# A nanobody against a VOC family protein

The surface covered by this nanobody lay mostly across the strands and connecting loops of a VOC family protein from Actinomycetes. It mixed aromatic and methionine side chains with acidic and basic ones, and all three binding loops (CDRs) of the nanobody reached it.

Target sequence: MRVIRVMADLRVADVEAAKSFYTDYLGLSTEEFNMGWVARYTSPDSRANVQLVTRDATAPEDPVISVHVDDVEGAYEDAQKLGYEIVHPLT

Starting nanobody: EVQLVESGGGLVQPGGSLRLSCTTSTSLSSIDVLGWYRQAPGKQRELVASIIGSGFTNYADSMKGRFTISRDNARNTVFLEMNNLTTEDTAVYYCNAIISEDGERGVDYWGQGTQVTVSS

In silico complex, binder last:
């Protein structure tokens, strides 16, 4: 398994109201996507990024990370071998 | 070029259920946002449900509790399970994928749509 990307998930009340801190002050000026309830802002010069997610039943209460890997099945098997808790099984 | 193919539409009576499928030509793990949209005659296309790569989901308010988005990574398939259908759910349903490279704006990909008709 190789980790390709790490994304910080930050809960916000409203993406449009919150985004200028990340885009303007922090320079994460590339909006990779914006669905209204979720948006990803990324540095044009680096892999630094955040995902802003609005409050709803599926959004986390605390900050989390999302990790993009090249082999999700291998990562799942390794987590089982190492005894990590699996919250949602890979199907 | 990523291709999306919807299936599972059809005619159903009010109160009935359908499950729509969308098969992608690429691994679901490489897709940043998957969504279901619908467009009724004379109306604008509207978001029904979406799921991002990390598994967070969102539903339009009128669909909450009736519709469920899910995915099967092994089959490169995203689903929309629709329950308690009414005539107002009659529309063409489209699968959407957004794929982005680091530091670049994402690219939208769309399926051809599948017709859902709710009629007694």
């Amino acid at each position: 398994m190789r980790v390709i990307r790490v994304m910080a998930d930050l809960r916000v009340a409203d993406v449009e109201a919150a985004k200028s801190f990340y885009t303007d002050y922090l320079g994460l000026s590339t909006e990779e996507f914006n669905m209204g309830w979720v948006a990803r802002y990324t540095s044009p010069d680096s892999r630094a990024n955040v995902q802003l997610v609005t409050r709803d039943a599926t959004a986390p209460e605390d900050p989390v990370i999302s990790v993009h890997v090249d082999d999700v099945e291998g990562a799942y098997e390794d987590a089982q071998k190492l005894g990590y808790e699996i919250v949602h099984p890979l199907t | 070029e990523v291709q999306l193919v919807e299936s599972g539409g059809g005619l159903v009576q009010p109160g009935g259920s359908l499950r729509l499928s969308c098969t992608t030509s690429t691994s679901l793990s490489s897709i940043d946002v998957l969504g279901w949209y619908r467009q009724a005659p004379g109306k604008q296309r509207e978001l029904v449900a979406s799921i991002i790569g990390s598994g967070f989901t969102n539903y339009a308010d009128s669909m909450k509790g009736r519709f469920t988005i899910s995915r099967d990574n092994a089959r490169n398939t995203v689903f929309l399970e629709m329950n308690n259908l009414t005539t107002e759910d009659t529309a063409v349903y489209y699968c959407n994928a957004i794929i982005s490279e680091d530091g670049e704006r994402g690219v939208d990909y769309w399926g051809q749509g599948t017709q859902v008709t709710v009629s007694s």

All structures and binding changes here came from computation, not experiment. Each design carried a few swaps and was compared with the template, the best sequence up to that point. Swapped residues belong to the binder, and their contact partners to the target. Numbering runs sequentially along each chain rather than following an antibody scheme.

## The loops around target Phe33 and Trp37

Design 1 changed aspartate 32 to tryptophan, isoleucine 52 to leucine and glycine 103 to serine. In CDR1, Asp32 had rested on target Phe33 and formed a salt bridge with Arg40. In CDR2, Ile52 had met target Trp37 and Val38, while the Gly103 backbone in CDR3 had hydrogen-bonded to Glu32. Computed binding fell sharply. No reliable complex emerged, so the cause was unclear, although tryptophan could not have kept the salt bridge.

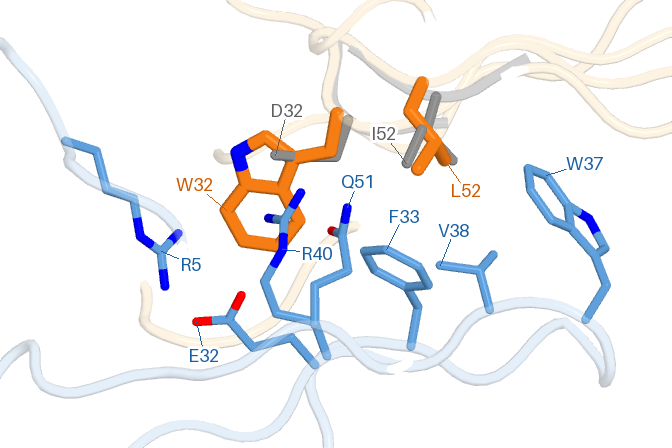
Isoleucine 52 to leucine and aspartate 32 to tryptophan near target Phe33, Trp37 and Arg40, with old side chains gray, new ones orange and target residues blue. Throughout, dashed lines are the polar contacts of just the one model drawn; the text goes by what most predictions agree on, which may be fewer bonds.

Design 2 took phenylalanine 56 to asparagine and serine 100 to asparagine. Phe56 had lain against target Asp9, Trp37, Val53 and Pro60, and Ser100 had hydrogen-bonded to Glu32 and Arg40. The pair was predicted to be strongly deleterious. Again the binder could not be placed with confidence. A small amide was plausibly a poor substitute for a ring on that largely nonpolar patch.

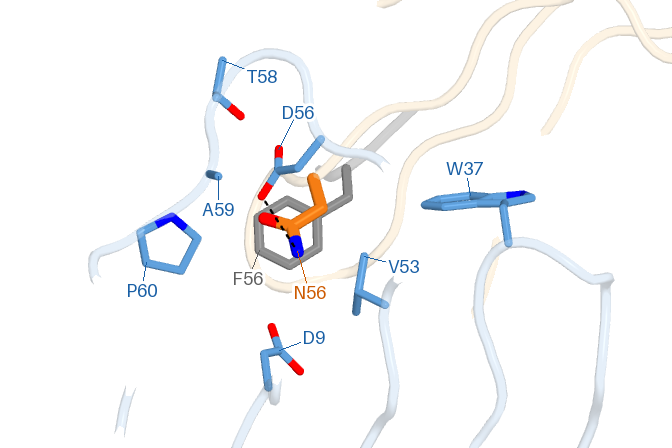
Phenylalanine 56 to asparagine, with target Asp9, Trp37, Val53 and Pro60.

Design 3 changed phenylalanine 56 to tryptophan, at the same patch, and asparagine 58 to tyrosine, where Asn58 had leaned on target Trp37. Computed binding rose greatly, and this became the template. Trp56 left target Trp37 but kept Asp9, Val53 and Pro60 and added Ala59 and Val64. Tyr58 covered target Trp37 and Asp56, and the binder's framework Tyr37 met target Met35. The larger rings probably buried more surface, though their separate shares were unknown.

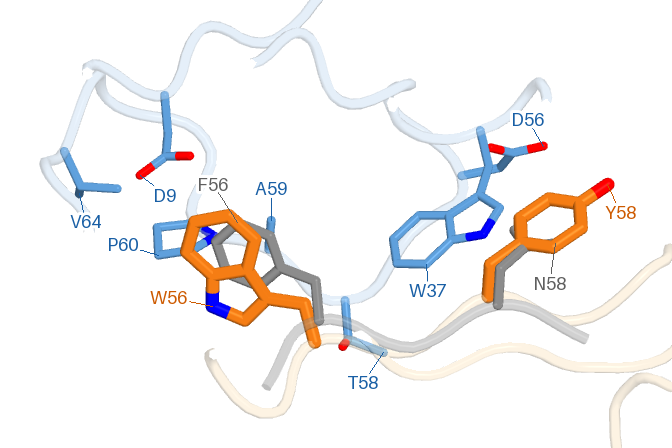
Phenylalanine 56 to tryptophan and asparagine 58 to tyrosine, with target Trp37, Asp56, Pro60 and Val64.

Design 4 swapped valine 33 to isoleucine and isoleucine 98 to methionine. Both original residues had touched target Phe33 and Met35. The swaps were predicted to diminish binding severely. Ile33 kept both partners, but Met98 lost target Met35, as did the binder's Tyr37. This hydrophobic cluster seemed to depend on shape as well as greasiness.

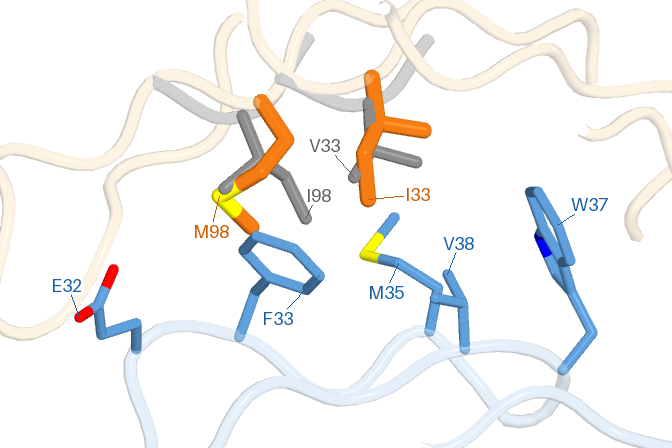
Valine 33 to isoleucine and isoleucine 98 to methionine, with target Phe33 and Met35.

## Target His68 and the CDR3 edge

Design 5 changed serine 29 to phenylalanine, glycine 53 to tyrosine and glutamate 104 to leucine. In the template, Ser29 and Gly53 had no lasting partners, and Glu104 only grazed target Thr30 and Glu32. The trio was predicted to be beneficial, and all three swaps entered the template. Phe29 reached target Val72 and Leu90, and Tyr53 settled against Met7, Ser66 and His68, though the binder's Ser54 lost its bond to Ser66. The rings probably covered previously unused surface. Leu104 remained peripheral, but removing a charge near target Glu32 may also have helped.

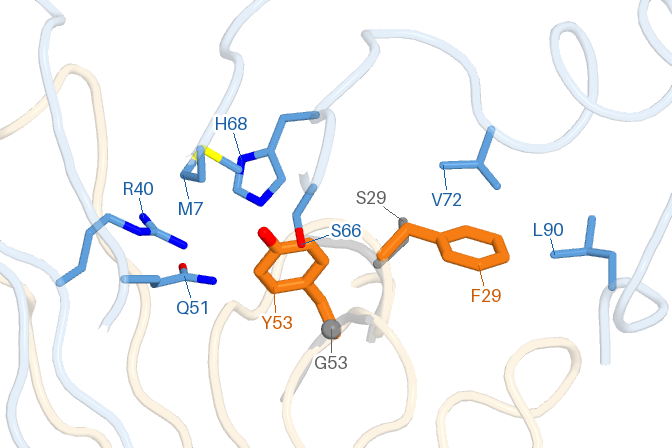
Glycine 53 to tyrosine and serine 29 to phenylalanine, with target Met7, Ser66, His68, Val72 and Leu90.

Design 6 combined tyrosine 58 to phenylalanine, aspartate 102 to leucine and glycine 106 to tyrosine. Tyr58 had touched target Trp37 and Asp56, Asp102 had paired with Arg47, and Gly106 had bonded backbone to backbone with Glu32. Computed binding went far down. Phe58 kept only target Trp37, Leu102 lost the salt bridge, and Tyr106 lay on Glu32 and Phe33 without the backbone bond. The added nonpolar contact apparently could not repay the polar losses.

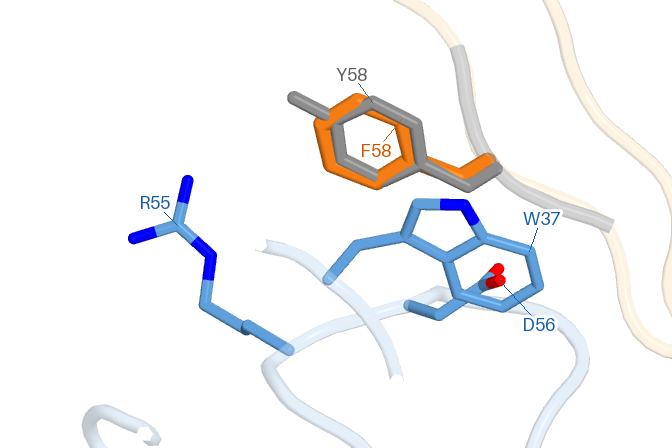
Tyrosine 58 to phenylalanine, with target Trp37, Arg55 and Asp56.

## CDR2 across the target's strands

Design 7 changed isoleucine 52 to phenylalanine and tyrosine 53 to serine. Ile52 had touched target Trp37, and Tyr53 had covered Met7, Ser66 and His68. Together they were predicted to be deleterious. Phe52 spread over target Phe33, Trp37, Val38 and Gln51, while Ser53 held nothing steadily. Losing the tyrosine may have outweighed the broader contact next door.

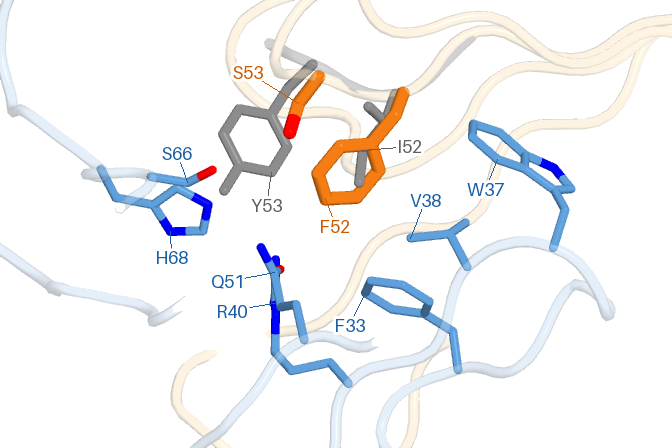
Isoleucine 52 to phenylalanine and tyrosine 53 to serine, with target Phe33, Trp37, Gln51 and His68.

In design 8, the swaps were tyrosine 53 to isoleucine, glycine 103 to serine and glycine 106 to alanine. Tyr53 had occupied the target's His68 patch, Gly103 had skimmed Glu32 and its surroundings, and Gly106 had bonded to the Glu32 backbone. A large drop in computed binding followed. Ala106 kept that bond and added target Phe33, and Ser103 stayed marginal. Ile53 found no stable partner, suggesting that a branched side chain could not reach like the ring.

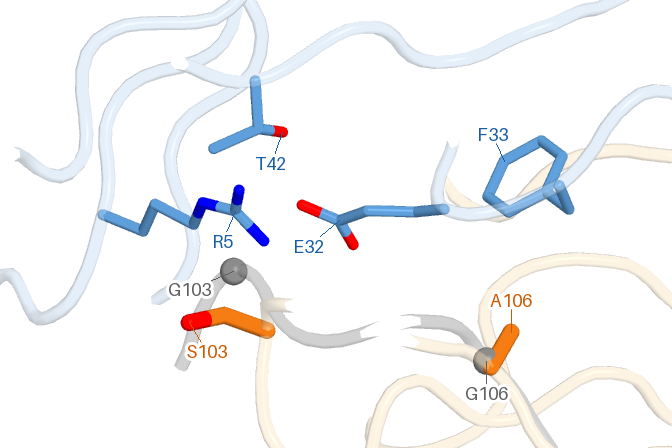
Glycine 103 to serine and glycine 106 to alanine, with target Arg5, Glu32, Phe33 and Thr42.

Design 9 took tyrosine 53 to phenylalanine and isoleucine 98 to leucine. Tyr53 had met target Met7, Ser66 and His68, and Ile98 had met Phe33 and Met35. Binding was predicted to diminish greatly. Both replacements kept those partners, so their own contacts did not explain the result. Elsewhere, binder Trp56 lost target Asp9 and Pro60, and binder Tyr37 lost Met35, perhaps reflecting a shift in how the nanobody sat.

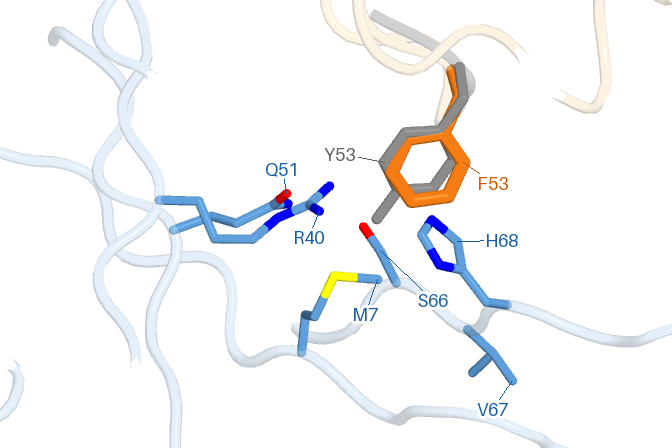
Tyrosine 53 to phenylalanine, with target Met7, Ser66 and His68.

Design 10 changed serine 50 to glutamate and tyrosine 53 to arginine. Ser50 had hydrogen-bonded to target Trp37, and Tyr53 had lain over the His68 patch. The combination was predicted to be highly deleterious. Glu50 kept the bond and reached target Met35, which binder Tyr37 lost. Arg53 bonded to target His68 but gave up Met7 and Ser66. Placing charges on these partly nonpolar surfaces was probably costly.

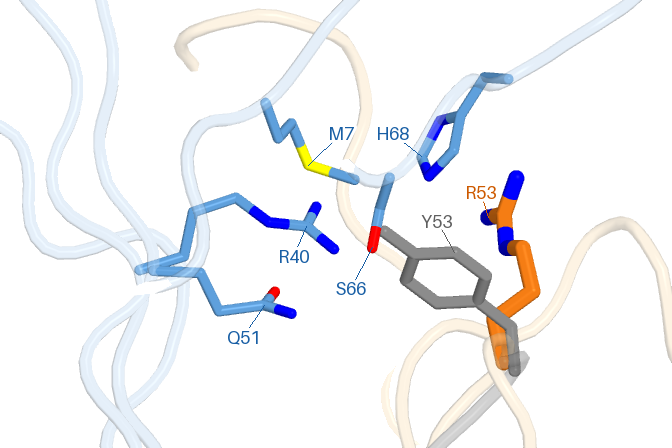
Tyrosine 53 to arginine, with target Met7, Arg40, Ser66 and His68.

## Target Arg40 and the flanking contacts

Design 11 swapped aspartate 32 to glutamine, isoleucine 52 to valine and tyrosine 53 to leucine. Asp32 had paired with target Arg40 beside Phe33, Ile52 had touched Trp37, and Tyr53 had covered the His68 patch. Computed binding dropped steeply. Gln32 made a neutral hydrogen bond to target Arg40, Val52 touched Phe33 and Trp37, and Leu53 had no persistent contact. Losing the charge, the ring or both could have been responsible.

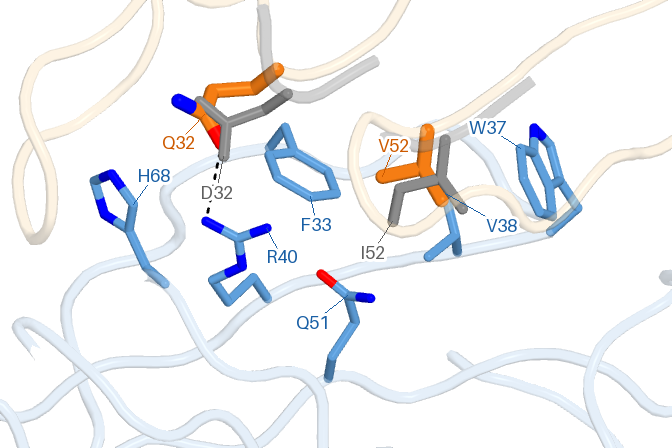
Isoleucine 52 to valine and aspartate 32 to glutamine, with target Phe33, Trp37 and Arg40.

Design 12 also changed aspartate 32 to glutamine, now with serine 50 to methionine and threonine 57 to tyrosine. The old residues had supplied the salt bridge to target Arg40 and hydrogen bonds to Trp37 and Thr58, respectively. These swaps were predicted to diminish binding markedly. Gln32 again hydrogen-bonded to target Arg40, Met50 touched Met35 and Trp37 without a bond, and Tyr57 kept the backbone-to-backbone link with Thr58 but lost the other bonding. Bulk seemed a poor trade for well-placed hydroxyls.

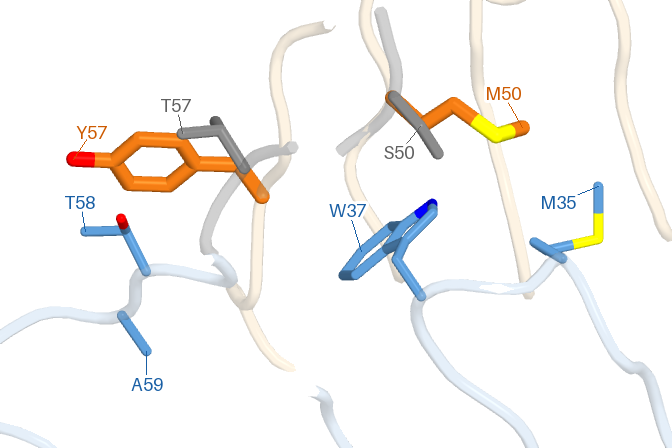
Threonine 57 to tyrosine and serine 50 to methionine, with target Met35, Trp37 and Thr58.

Design 13 changed aspartate 32 to alanine and isoleucine 98 to valine. Both had touched target Phe33, with Asp32 also holding Arg40 and Ile98 reaching Met35. Computed binding went down by a wide margin. Ala32 lost its partners, and Val98 kept only target Phe33. Binder Phe29 also left target Val72 and Leu90, and Tyr53 left His68, so the trimming may have loosened neighbouring contacts.

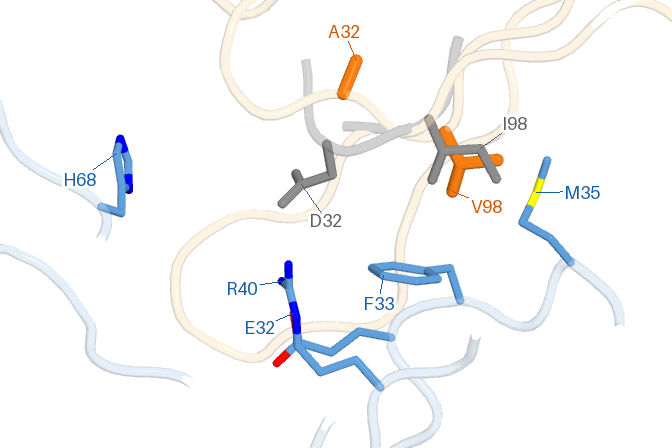
Isoleucine 98 to valine and aspartate 32 to alanine, with target Phe33, Met35 and Arg40.

Design 14 brought phenylalanine 29 to tyrosine, aspartate 32 to threonine and isoleucine 51 to aspartate. Phe29 had rested on target Val72 and Leu90, Asp32 had engaged Phe33 and Arg40, and Ile51 had only brushed Trp37. The set was predicted to be deleterious. Tyr29 added a hydrogen bond to target Glu73, but Thr32 kept only Phe33. Asp51 stayed marginal, although a charge at this usually inward-facing position might have unsettled the nanobody itself.

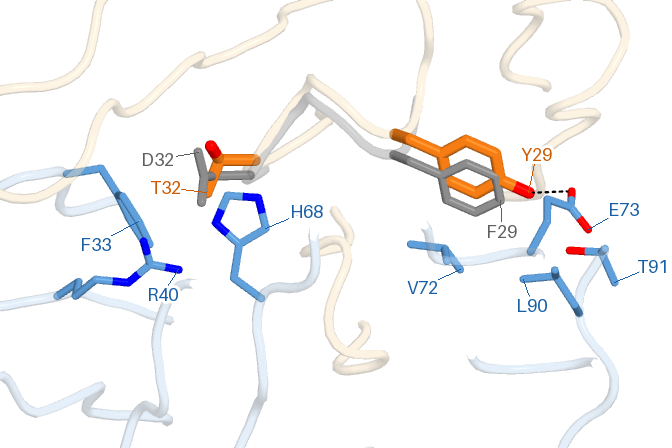
Phenylalanine 29 to tyrosine and aspartate 32 to threonine, with target Arg40, Val72, Glu73 and Leu90.

## The aromatic contacts and their polar neighbours

Design 15 returned tryptophan 56 to phenylalanine and changed serine 100 to alanine. Trp56 had spanned target Asp9, Val53, Ala59, Pro60 and Val64, and Ser100 had hydrogen-bonded to Glu32. Computed binding declined. Phe56 exchanged target Val64 for Trp37, and Ala100 touched Glu32 without bonding. This fitted a preference for the larger ring, but the missing hydroxyl could equally have mattered.

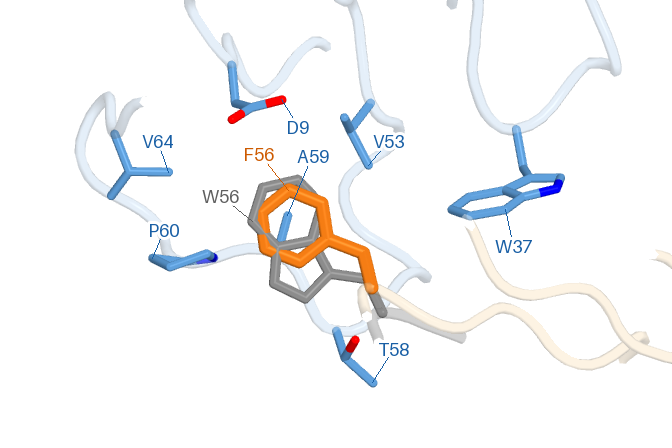
Tryptophan 56 to phenylalanine, with target Asp9, Trp37, Pro60 and Val64.

Design 16 changed tyrosine 53 to glutamate, tyrosine 58 to glycine and glycine 106 to threonine. Tyr53 had covered the target's His68 patch, Tyr58 had met Trp37 and Asp56, and Gly106 had bonded to the Glu32 backbone. The swaps were predicted to diminish binding. Glu53 gained a salt bridge to target Arg40 and a hydrogen bond to His68, while Gly58 and Thr106 made only faint contact. The new polar links may have partly offset the missing rings and backbone bond.

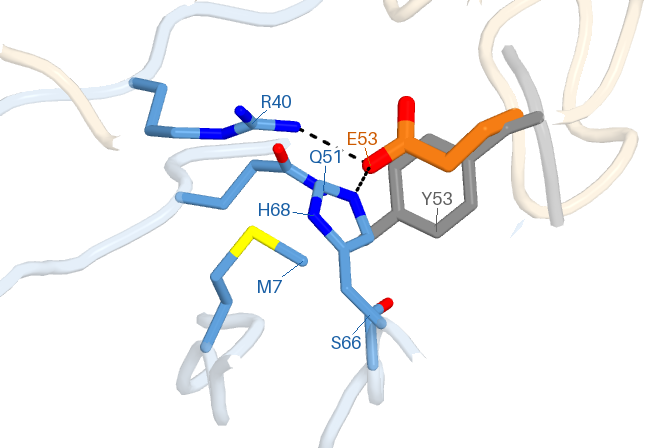
Tyrosine 53 to glutamate, with target Met7, Arg40, Ser66 and His68.

Design 17 swapped aspartate 32 to threonine, serine 50 to aspartate and leucine 104 to valine. Asp32 had engaged target Phe33 and Arg40, Ser50 had bonded to Trp37, and Leu104 had grazed Thr30 and Glu32. The predicted effect was strongly deleterious. Thr32 lost the salt bridge, Asp50 kept its bond, and Val104 stayed peripheral. Binder Tyr53 also lost target Met7 and His68. The missing ion pair and a charge against target Trp37 were both plausible causes.

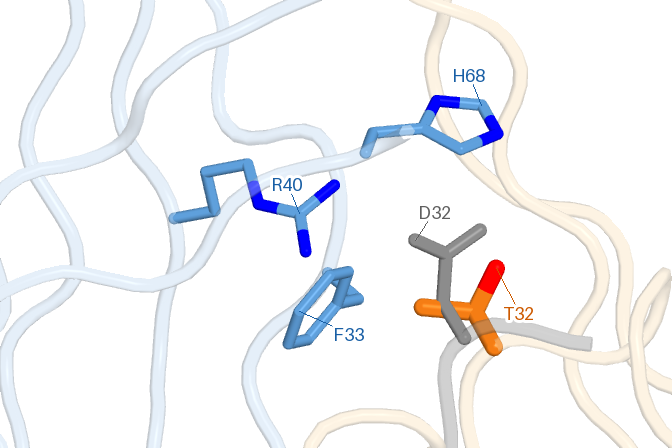
Aspartate 32 to threonine, with target Phe33, Arg40 and His68.

## What the target wants from a binder

Design 5 was the best overall, carrying Phe29, Tyr53, Trp56, Tyr58 and Leu104. Its computed binding was far better than that of the starting nanobody, and its modelled interface was moderately confident.

Final nanobody: EVQLVESGGGLVQPGGSLRLSCTTSTSLFSIDVLGWYRQAPGKQRELVASIIYSGWTYYADSMKGRFTISRDNARNTVFLEMNNLTTEDTAVYYCNAIISEDGLRGVDYWGQGTQVTVSS

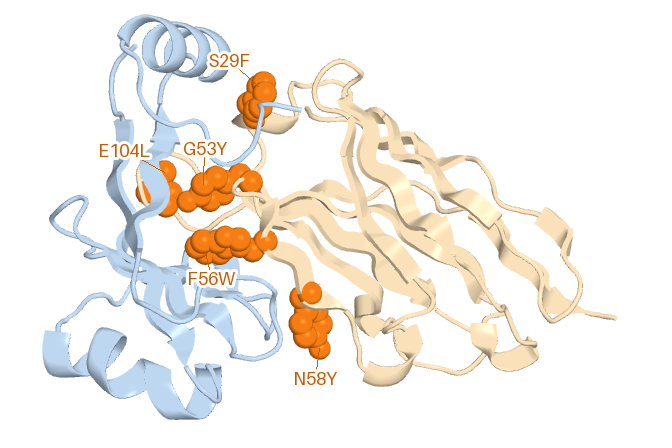
The whole final complex, with the target pale blue, the binder pale orange and side chains that differ from the start as orange spheres.

Because swaps always came in groups, each single-position preference is an inference. The predictions favor large aromatics on the binder: Trp56 over target Val53, Pro60 and Val64, Tyr58 against Trp37, Tyr53 over Met7, Ser66 and His68, and Phe29 against Val72 and Leu90. They also favor keeping the branched Val33 and Ile98 on target Phe33 and Met35, and Ile52 on Trp37.

Around these, the predictions favor binder Asp32 and Asp102 opposite target Arg40 and Arg47. Small hydroxyl-bearing residues suit positions 50, 57 and 100, bonding to target Trp37, Thr58 and Glu32, and glycine suits 106, where the backbone meets Glu32. They argue against neutralizing either aspartate, putting bulk or charge at 50, replacing Tyr53 or reshaping Ile98, even when the substitute appears to offer new contacts.